# Shaping a nanobody against a lipocalin-like protein

The nanobody covers a proline-rich loop and the neighbouring strands of a lipocalin-like domain-containing protein from Cytophagales. This surface combines nonpolar side chains and exposed backbone with an acidic edge.

Target sequence: MTRLLFLLFGLALSAAQCEADVDPELSKLDGKWIMYKIGVGYPPPNGPTELVPTEKETLEIDAKERTLIRKVNGVVTESTKIEIGDHPKSSPNPRLALVFLESKTYSFLRIDETKGEISLYQKCPLEAELADGGTFYYKKQ

Starting nanobody: QVQLVESGGGLVQAGGSLRLSCAASGFTSKIYATYWYRQAPGKEREWVAAIIHIGGRTEYADSVKGRFTISRDNAKNTVYLQMNSLKPEDTAVYYCYVISTNFYWGQGTQVTVSA

All structures and binding effects here are inferred by computation, not measured. Residues are numbered sequentially along each chain, without an antibody numbering scheme. Every replacement is made in the binder, and each design is compared with the running best.

## Design 1

Tyrosine 32 to aspartate in CDR1 accompanies isoleucine 52 to leucine in CDR2. Tyr32 rests against target Ile38, Pro53 and Thr54, while Ile52 grazes target Pro48 and Leu51.

Predicted affinity rises sharply, and this becomes the running best. Asp32 keeps the Ile38 contact and hydrogen-bonds to the backbone and side chain of Thr54, while Leu52 settles against Pro48 and Leu51. Nearby binder residues also gain contacts. Both polar pairing and closer packing may contribute.

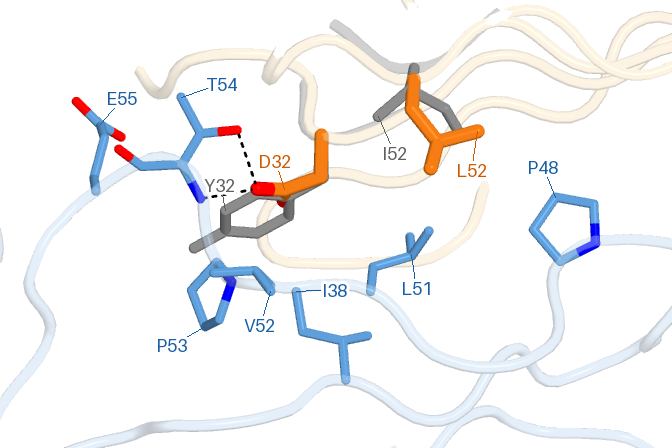
Tyrosine 32 to aspartate and isoleucine 52 to leucine near target Pro48, Leu51 and Thr54, with old side chains gray, new ones orange and target residues blue. In every panel, a dashed line is a polar contact in that particular model; the text counts only contacts that most of the models share.

## Design 2

The replacements are leucine 52 to alanine and, in CDR3, asparagine 102 to glycine. Leu52 touches target Pro48 and Leu51, and Asn102 hydrogen-bonds to target Gln122.

Predicted affinity falls steeply, so neither is kept. Ala52 has no stable contact, and Gly102 only skims target Gln122 and Phe136. Trimming both side chains probably removes useful interactions.

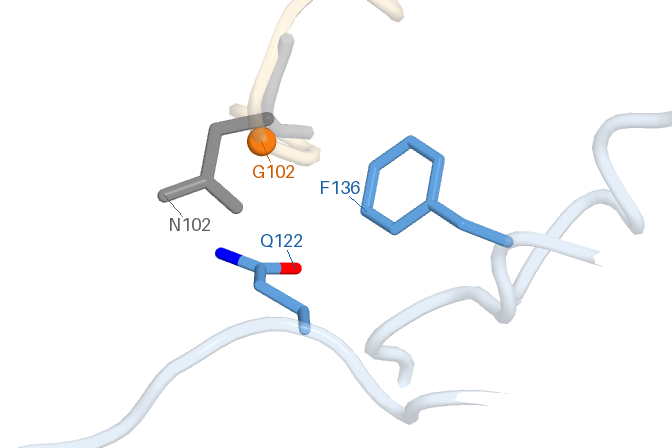
Asparagine 102 to glycine beside target Gln122 and Phe136.

## Design 3

Serine 29 to arginine changes a CDR1 residue that only brushes target Glu55.

Predicted affinity rises, and Arg29 joins the running best. It forms a salt bridge with target Glu57 and lies against Met35, Glu55 and Val72. A long, positive side chain seems to suit this acidic edge.

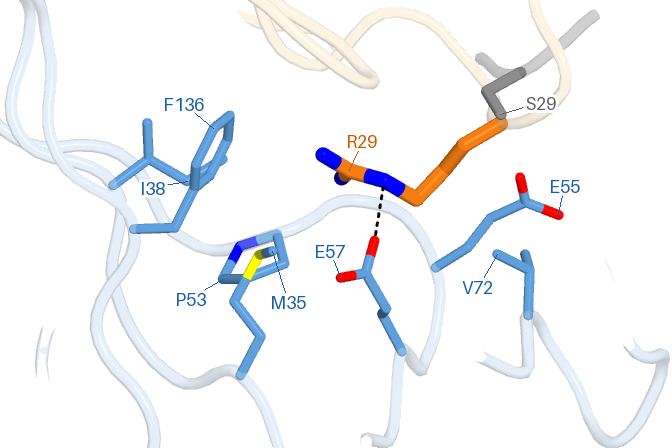
Serine 29 to arginine among target Met35, Glu55, Glu57 and Val72.

## Design 4

Isoleucine 54 to leucine is paired with phenylalanine 103 to leucine. Ile54, in CDR2, meets target Val52 and Thr54. Phe103, in CDR3, sits against target Ile38, Gln122, Gly134 and Phe136.

The result is a large fall in predicted affinity, and the running best stands. Leu54 retains only Val52. Leu103 gains target Val40 and a backbone hydrogen bond to Gln122 but loses Ile38 and Phe136, suggesting that it fills the ring's space poorly.

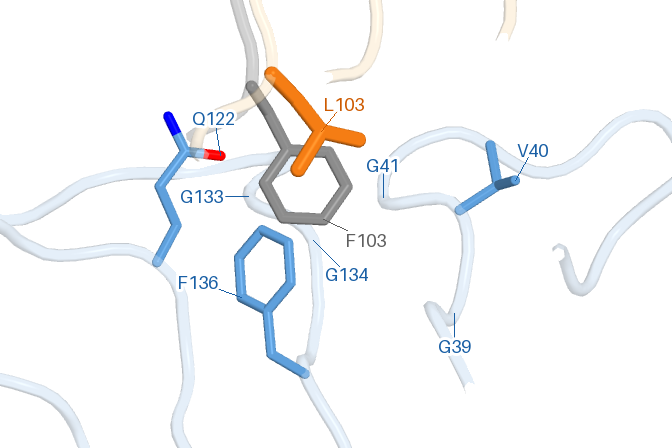
Phenylalanine 103 to leucine near target Val40, Gln122 and Phe136.

## Design 5

This design combines isoleucine 31 to asparagine with serine 100 to phenylalanine. The backbone of Ile31 hydrogen-bonds to target Thr54, and Ser100 lightly touches target Phe136.

Predicted affinity falls sharply, and both are dropped. Asn31 keeps the bond, and Phe100 still only grazes Phe136. Binder Arg29 loses target Met35, but other contacts form, so the contacts do not readily explain the fall.

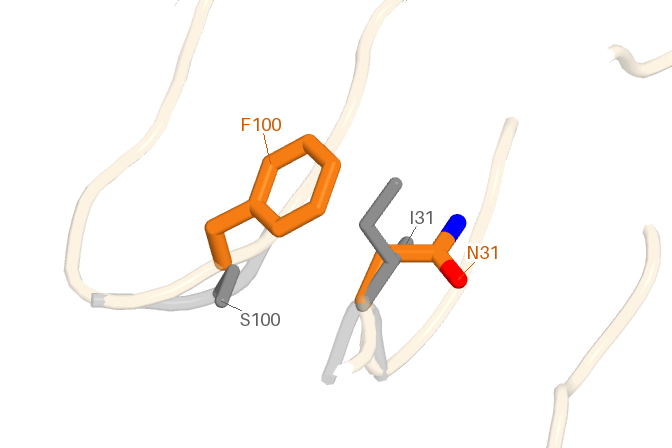
Isoleucine 31 to asparagine and serine 100 to phenylalanine, with no target residue close enough to draw.

## Design 6

Tyrosine 97 to tryptophan and isoleucine 99 to arginine both alter CDR3. Tyr97 leans on target Tyr42 and hydrogen-bonds to the backbone of Gly41 and Tyr42. Ile99 contacts target Ile38, Val40 and Leu51.

Predicted affinity falls far below the running best, and the pair is discarded. The complex cannot be modelled reliably, so the new contacts are unknown. A bulkier ring might crowd the loop, or a charge might sit badly on the nonpolar patch.

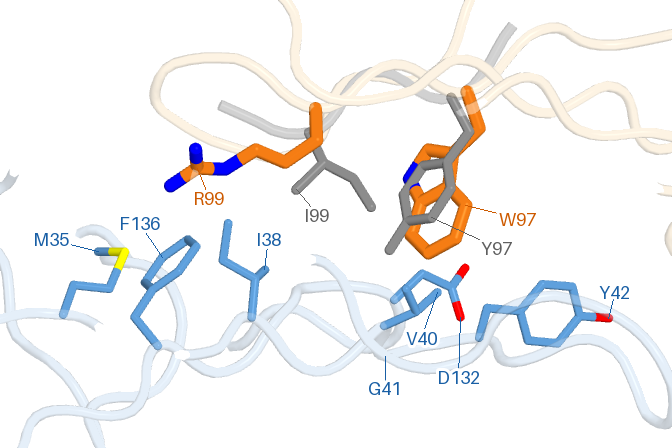
Tyrosine 97 to tryptophan and isoleucine 99 to arginine, with target Ile38, Val40, Gly41 and Tyr42.

## Design 7

Isoleucine 54 to leucine now comes with threonine 101 to asparagine. Ile54 touches target Val52 and Thr54, while Thr101, in CDR3, just reaches target Phe136.

Predicted affinity rises, and both carry forward. Leu54 keeps only Val52 and Asn101 remains peripheral, so the contacts leave the gain unexplained. Because Leu54 is tolerated here, Leu103 looks the likelier cause of the fall in design 4.

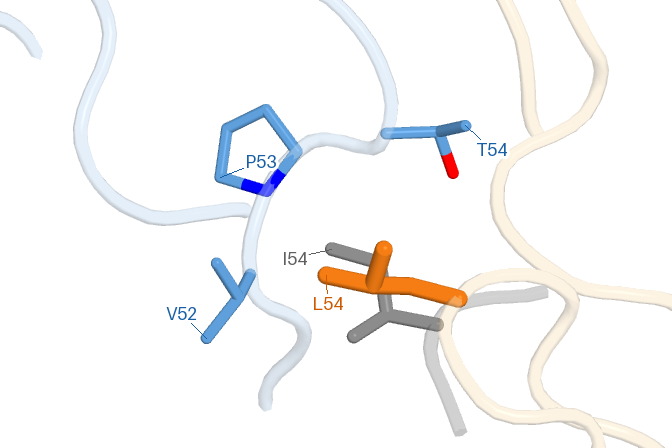
Isoleucine 54 to leucine beside target Val52, Pro53 and Thr54.

## Design 8

Arginine 29 to lysine accompanies tyrosine 35 to phenylalanine. Arg29 pairs with target Glu57 and touches Met35 and Val72. Tyr35 lies against target Val40, Pro44 and Pro48, hydrogen-bonding to the Pro48 backbone.

Predicted affinity is essentially unchanged, and the running best stays. Lys29 preserves the salt bridge, and Phe35 keeps the ring contacts without the hydrogen bond. Unless the two effects cancel, the charge and the ring appear to be what matter.

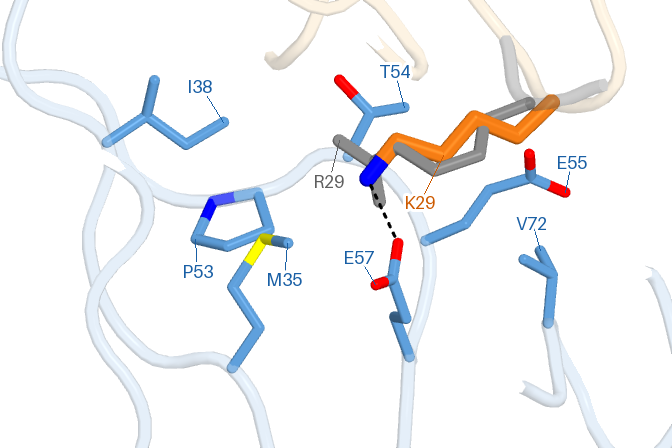
Arginine 29 to lysine near target Met35, Glu57 and Val72.

## Design 9

Here the replacements are aspartate 32 to alanine and glutamate 59 to methionine. Asp32 bonds to target Thr54 and touches Ile38, while Glu59, in CDR2, rests on target Pro48.

A steep fall in predicted affinity rules out the pair. Met59 still meets Pro48, but Ala32 loses the hydrogen bonds, and binder Lys30 and Ile31 also release Thr54. Asp32 may therefore steady this stretch of CDR1.

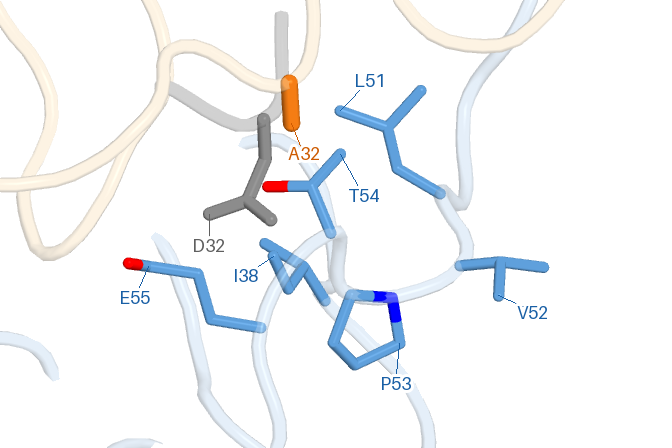
Aspartate 32 to alanine near target Ile38, Leu51 and Thr54.

## Design 10

Aspartate 32 to asparagine is combined with phenylalanine 103 to tyrosine. Asp32 holds target Thr54, and Phe103 spans target Ile38, Gln122, Gly134 and Phe136.

Predicted affinity falls sharply, and neither is retained. Asn32 still bonds to Thr54, and Tyr103 adds bonds to the backbone of target Gly39 and Thr135. However, both lose Ile38, and binder Ile31 loses its backbone bond. Extra hydrogen bonds apparently need not compensate for a disturbed fit.

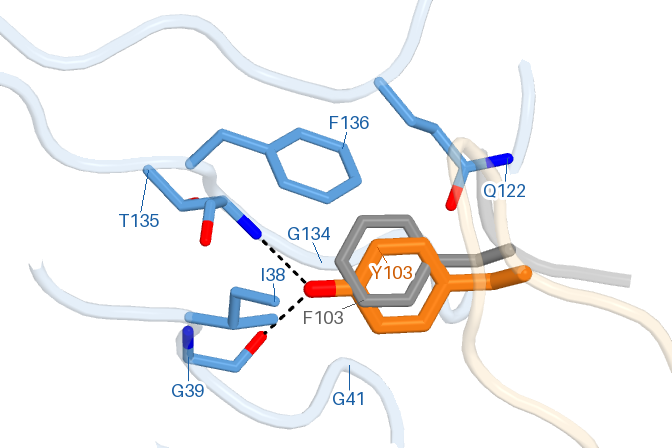
Phenylalanine 103 to tyrosine among target Ile38, Gly39, Thr135 and Phe136.

## Design 11

This design makes glycine 55 to aspartate and asparagine 101 to aspartate replacements. Gly55, in CDR2, has no lasting target contact, and Asn101 grazes target Phe136.

Predicted affinity rises, giving a new running best. Neither aspartate gains a contact, so the cause is unclear. Longer-range electrostatics or loop shape could be involved.

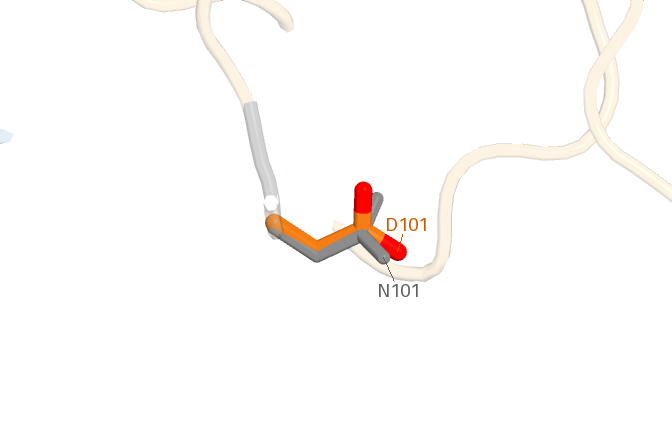
Asparagine 101 to aspartate, with no target residue near enough to show.

## Design 12

Arginine 29 to histidine and aspartate 32 to isoleucine both change CDR1. Arg29 forms the salt bridge to target Glu57, and Asp32 bonds to target Thr54.

Predicted affinity falls, and the pair is set aside. His29 touches only target Val72, while Ile32 lies against target Leu51 and Thr54 without hydrogen bonds. The lost polar interactions are the likely cost.

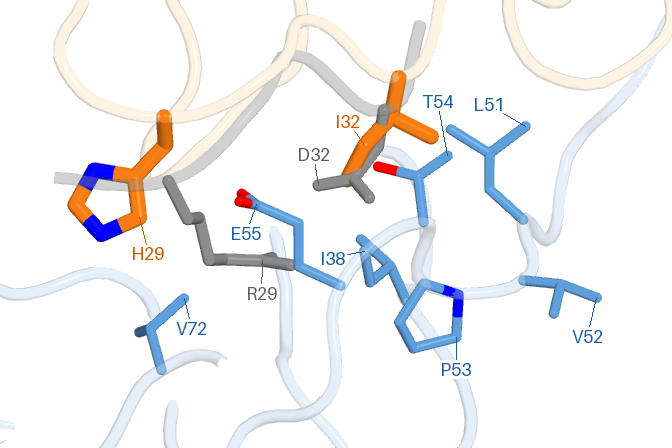
Arginine 29 to histidine and aspartate 32 to isoleucine near target Leu51, Thr54 and Val72.

## Design 13

Aspartate 32 to isoleucine is now paired with asparagine 102 to arginine. Asp32 engages target Ile38 and Thr54, while Asn102 here only skims target Gln122, Lys123 and Phe136.

The fall in predicted affinity is large, leaving the running best in place. Ile32 again forfeits the Thr54 bonds, and Arg102 rests against Gln122. Positive charge near target Lys123 might add a penalty, though its effect is not isolated.

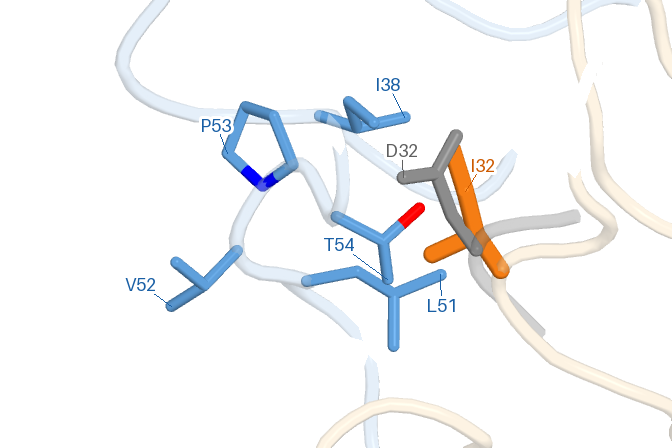
Aspartate 32 to isoleucine beside target Ile38, Leu51 and Thr54.

## Design 14

Asparagine 102 to aspartate comes with phenylalanine 103 to leucine. Asn102 brushes target Gln122, and Phe103 contacts target Ile38, Gln122, Gly134 and Phe136.

Predicted affinity falls, so both are dropped. Asp102 and the Leu103 backbone hydrogen-bond to Gln122. Leu103 keeps Phe136 this time but again trades Ile38 for target Val40. Every replacement of Phe103 loses Ile38, hinting that this contact matters.

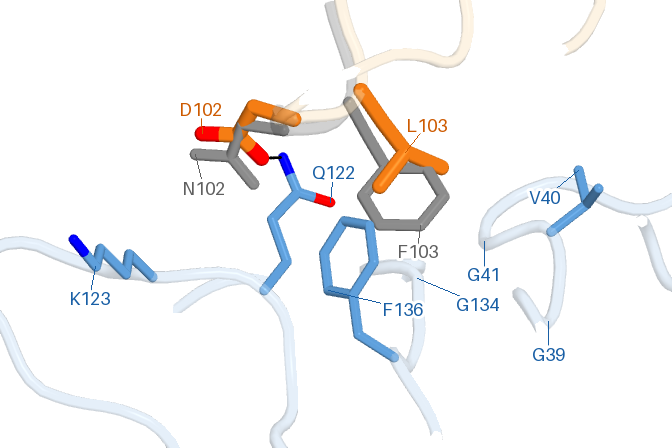
Asparagine 102 to aspartate and phenylalanine 103 to leucine near target Val40, Gln122 and Phe136.

## Design 15

Alanine 33 to proline accompanies aspartate 101 to asparagine. Ala33, in CDR1, sits on target Leu51, and Asp101 lightly touches target Phe136.

Predicted affinity falls steeply, and neither carries forward. Both new residues keep those contacts, but binder Ile31 loses its bond to target Thr54, and Asp32 loses Ile38 and its bond to the Thr54 backbone. Proline plausibly distorts CDR1, although undoing part of design 11 may contribute.

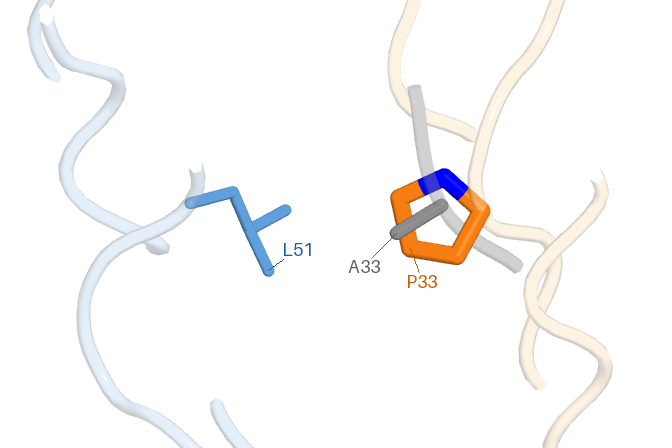
Alanine 33 to proline beside target Leu51.

## Design 16

Alanine 33 to aspartate is joined by leucine 54 to alanine. Ala33 touches target Leu51, and Leu54 touches target Val52.

Predicted affinity falls sharply, and the running best holds. Asp33 puts a charge against nonpolar Leu51, while Ala54 leaves Val52 and only grazes target Thr54. Binder Ile31 again loses its backbone bond. Either replacement could be responsible.

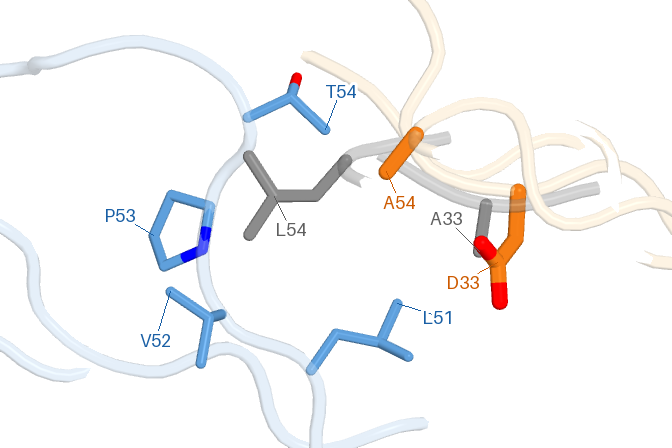
Alanine 33 to aspartate and leucine 54 to alanine near target Leu51, Val52 and Thr54.

## What the target wants from a binder

Design 11 is the best overall, with predicted affinity far above the start. It carries Arg29, Asp32, Leu52, Leu54, Asp55 and Asp101.

Final nanobody: QVQLVESGGGLVQAGGSLRLSCAASGFTRKIDATYWYRQAPGKEREWVAAILHLDGRTEYADSVKGRFTISRDNAKNTVYLQMNSLKPEDTAVYYCYVISDNFYWGQGTQVTVSA

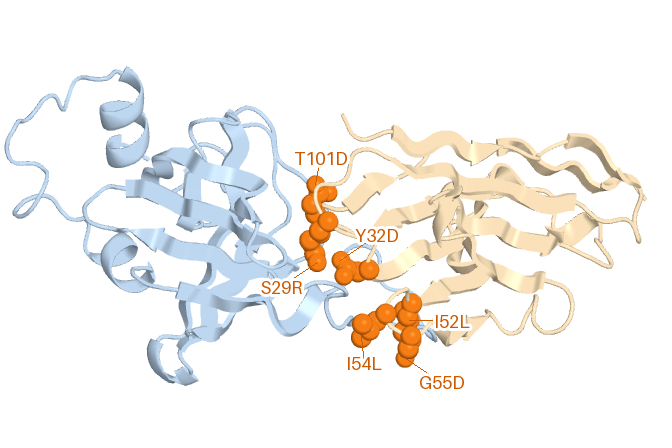
The final complex, with the target pale blue, the binder pale orange and side chains that differ from the start as orange spheres.

In CDR1, the predictions favor a long, positive side chain at 29 facing target Glu57, aspartate at 32 bonding to target Thr54, and alanine at 33 against target Leu51. The backbone bond from binder Ile31 to Thr54 also appears worth preserving.

Across the nonpolar surface, they favor an aromatic ring at binder position 35, leucines at 52 and 54, and retention of Tyr97, Ile99 and Phe103. Framework Tyr37, Arg45, Trp47 and Trp105 contact the target's proline-rich loop but are untested. Binder Asp55 and Asp101 are favored as a pair, for unclear reasons.

The predictions disfavor designs that replace Asp32 or Phe103, shrink the leucines to alanine, put proline at 33, or place charge against the nonpolar patch. Most of this evidence comes from paired replacements, so conclusions about single positions remain inferences.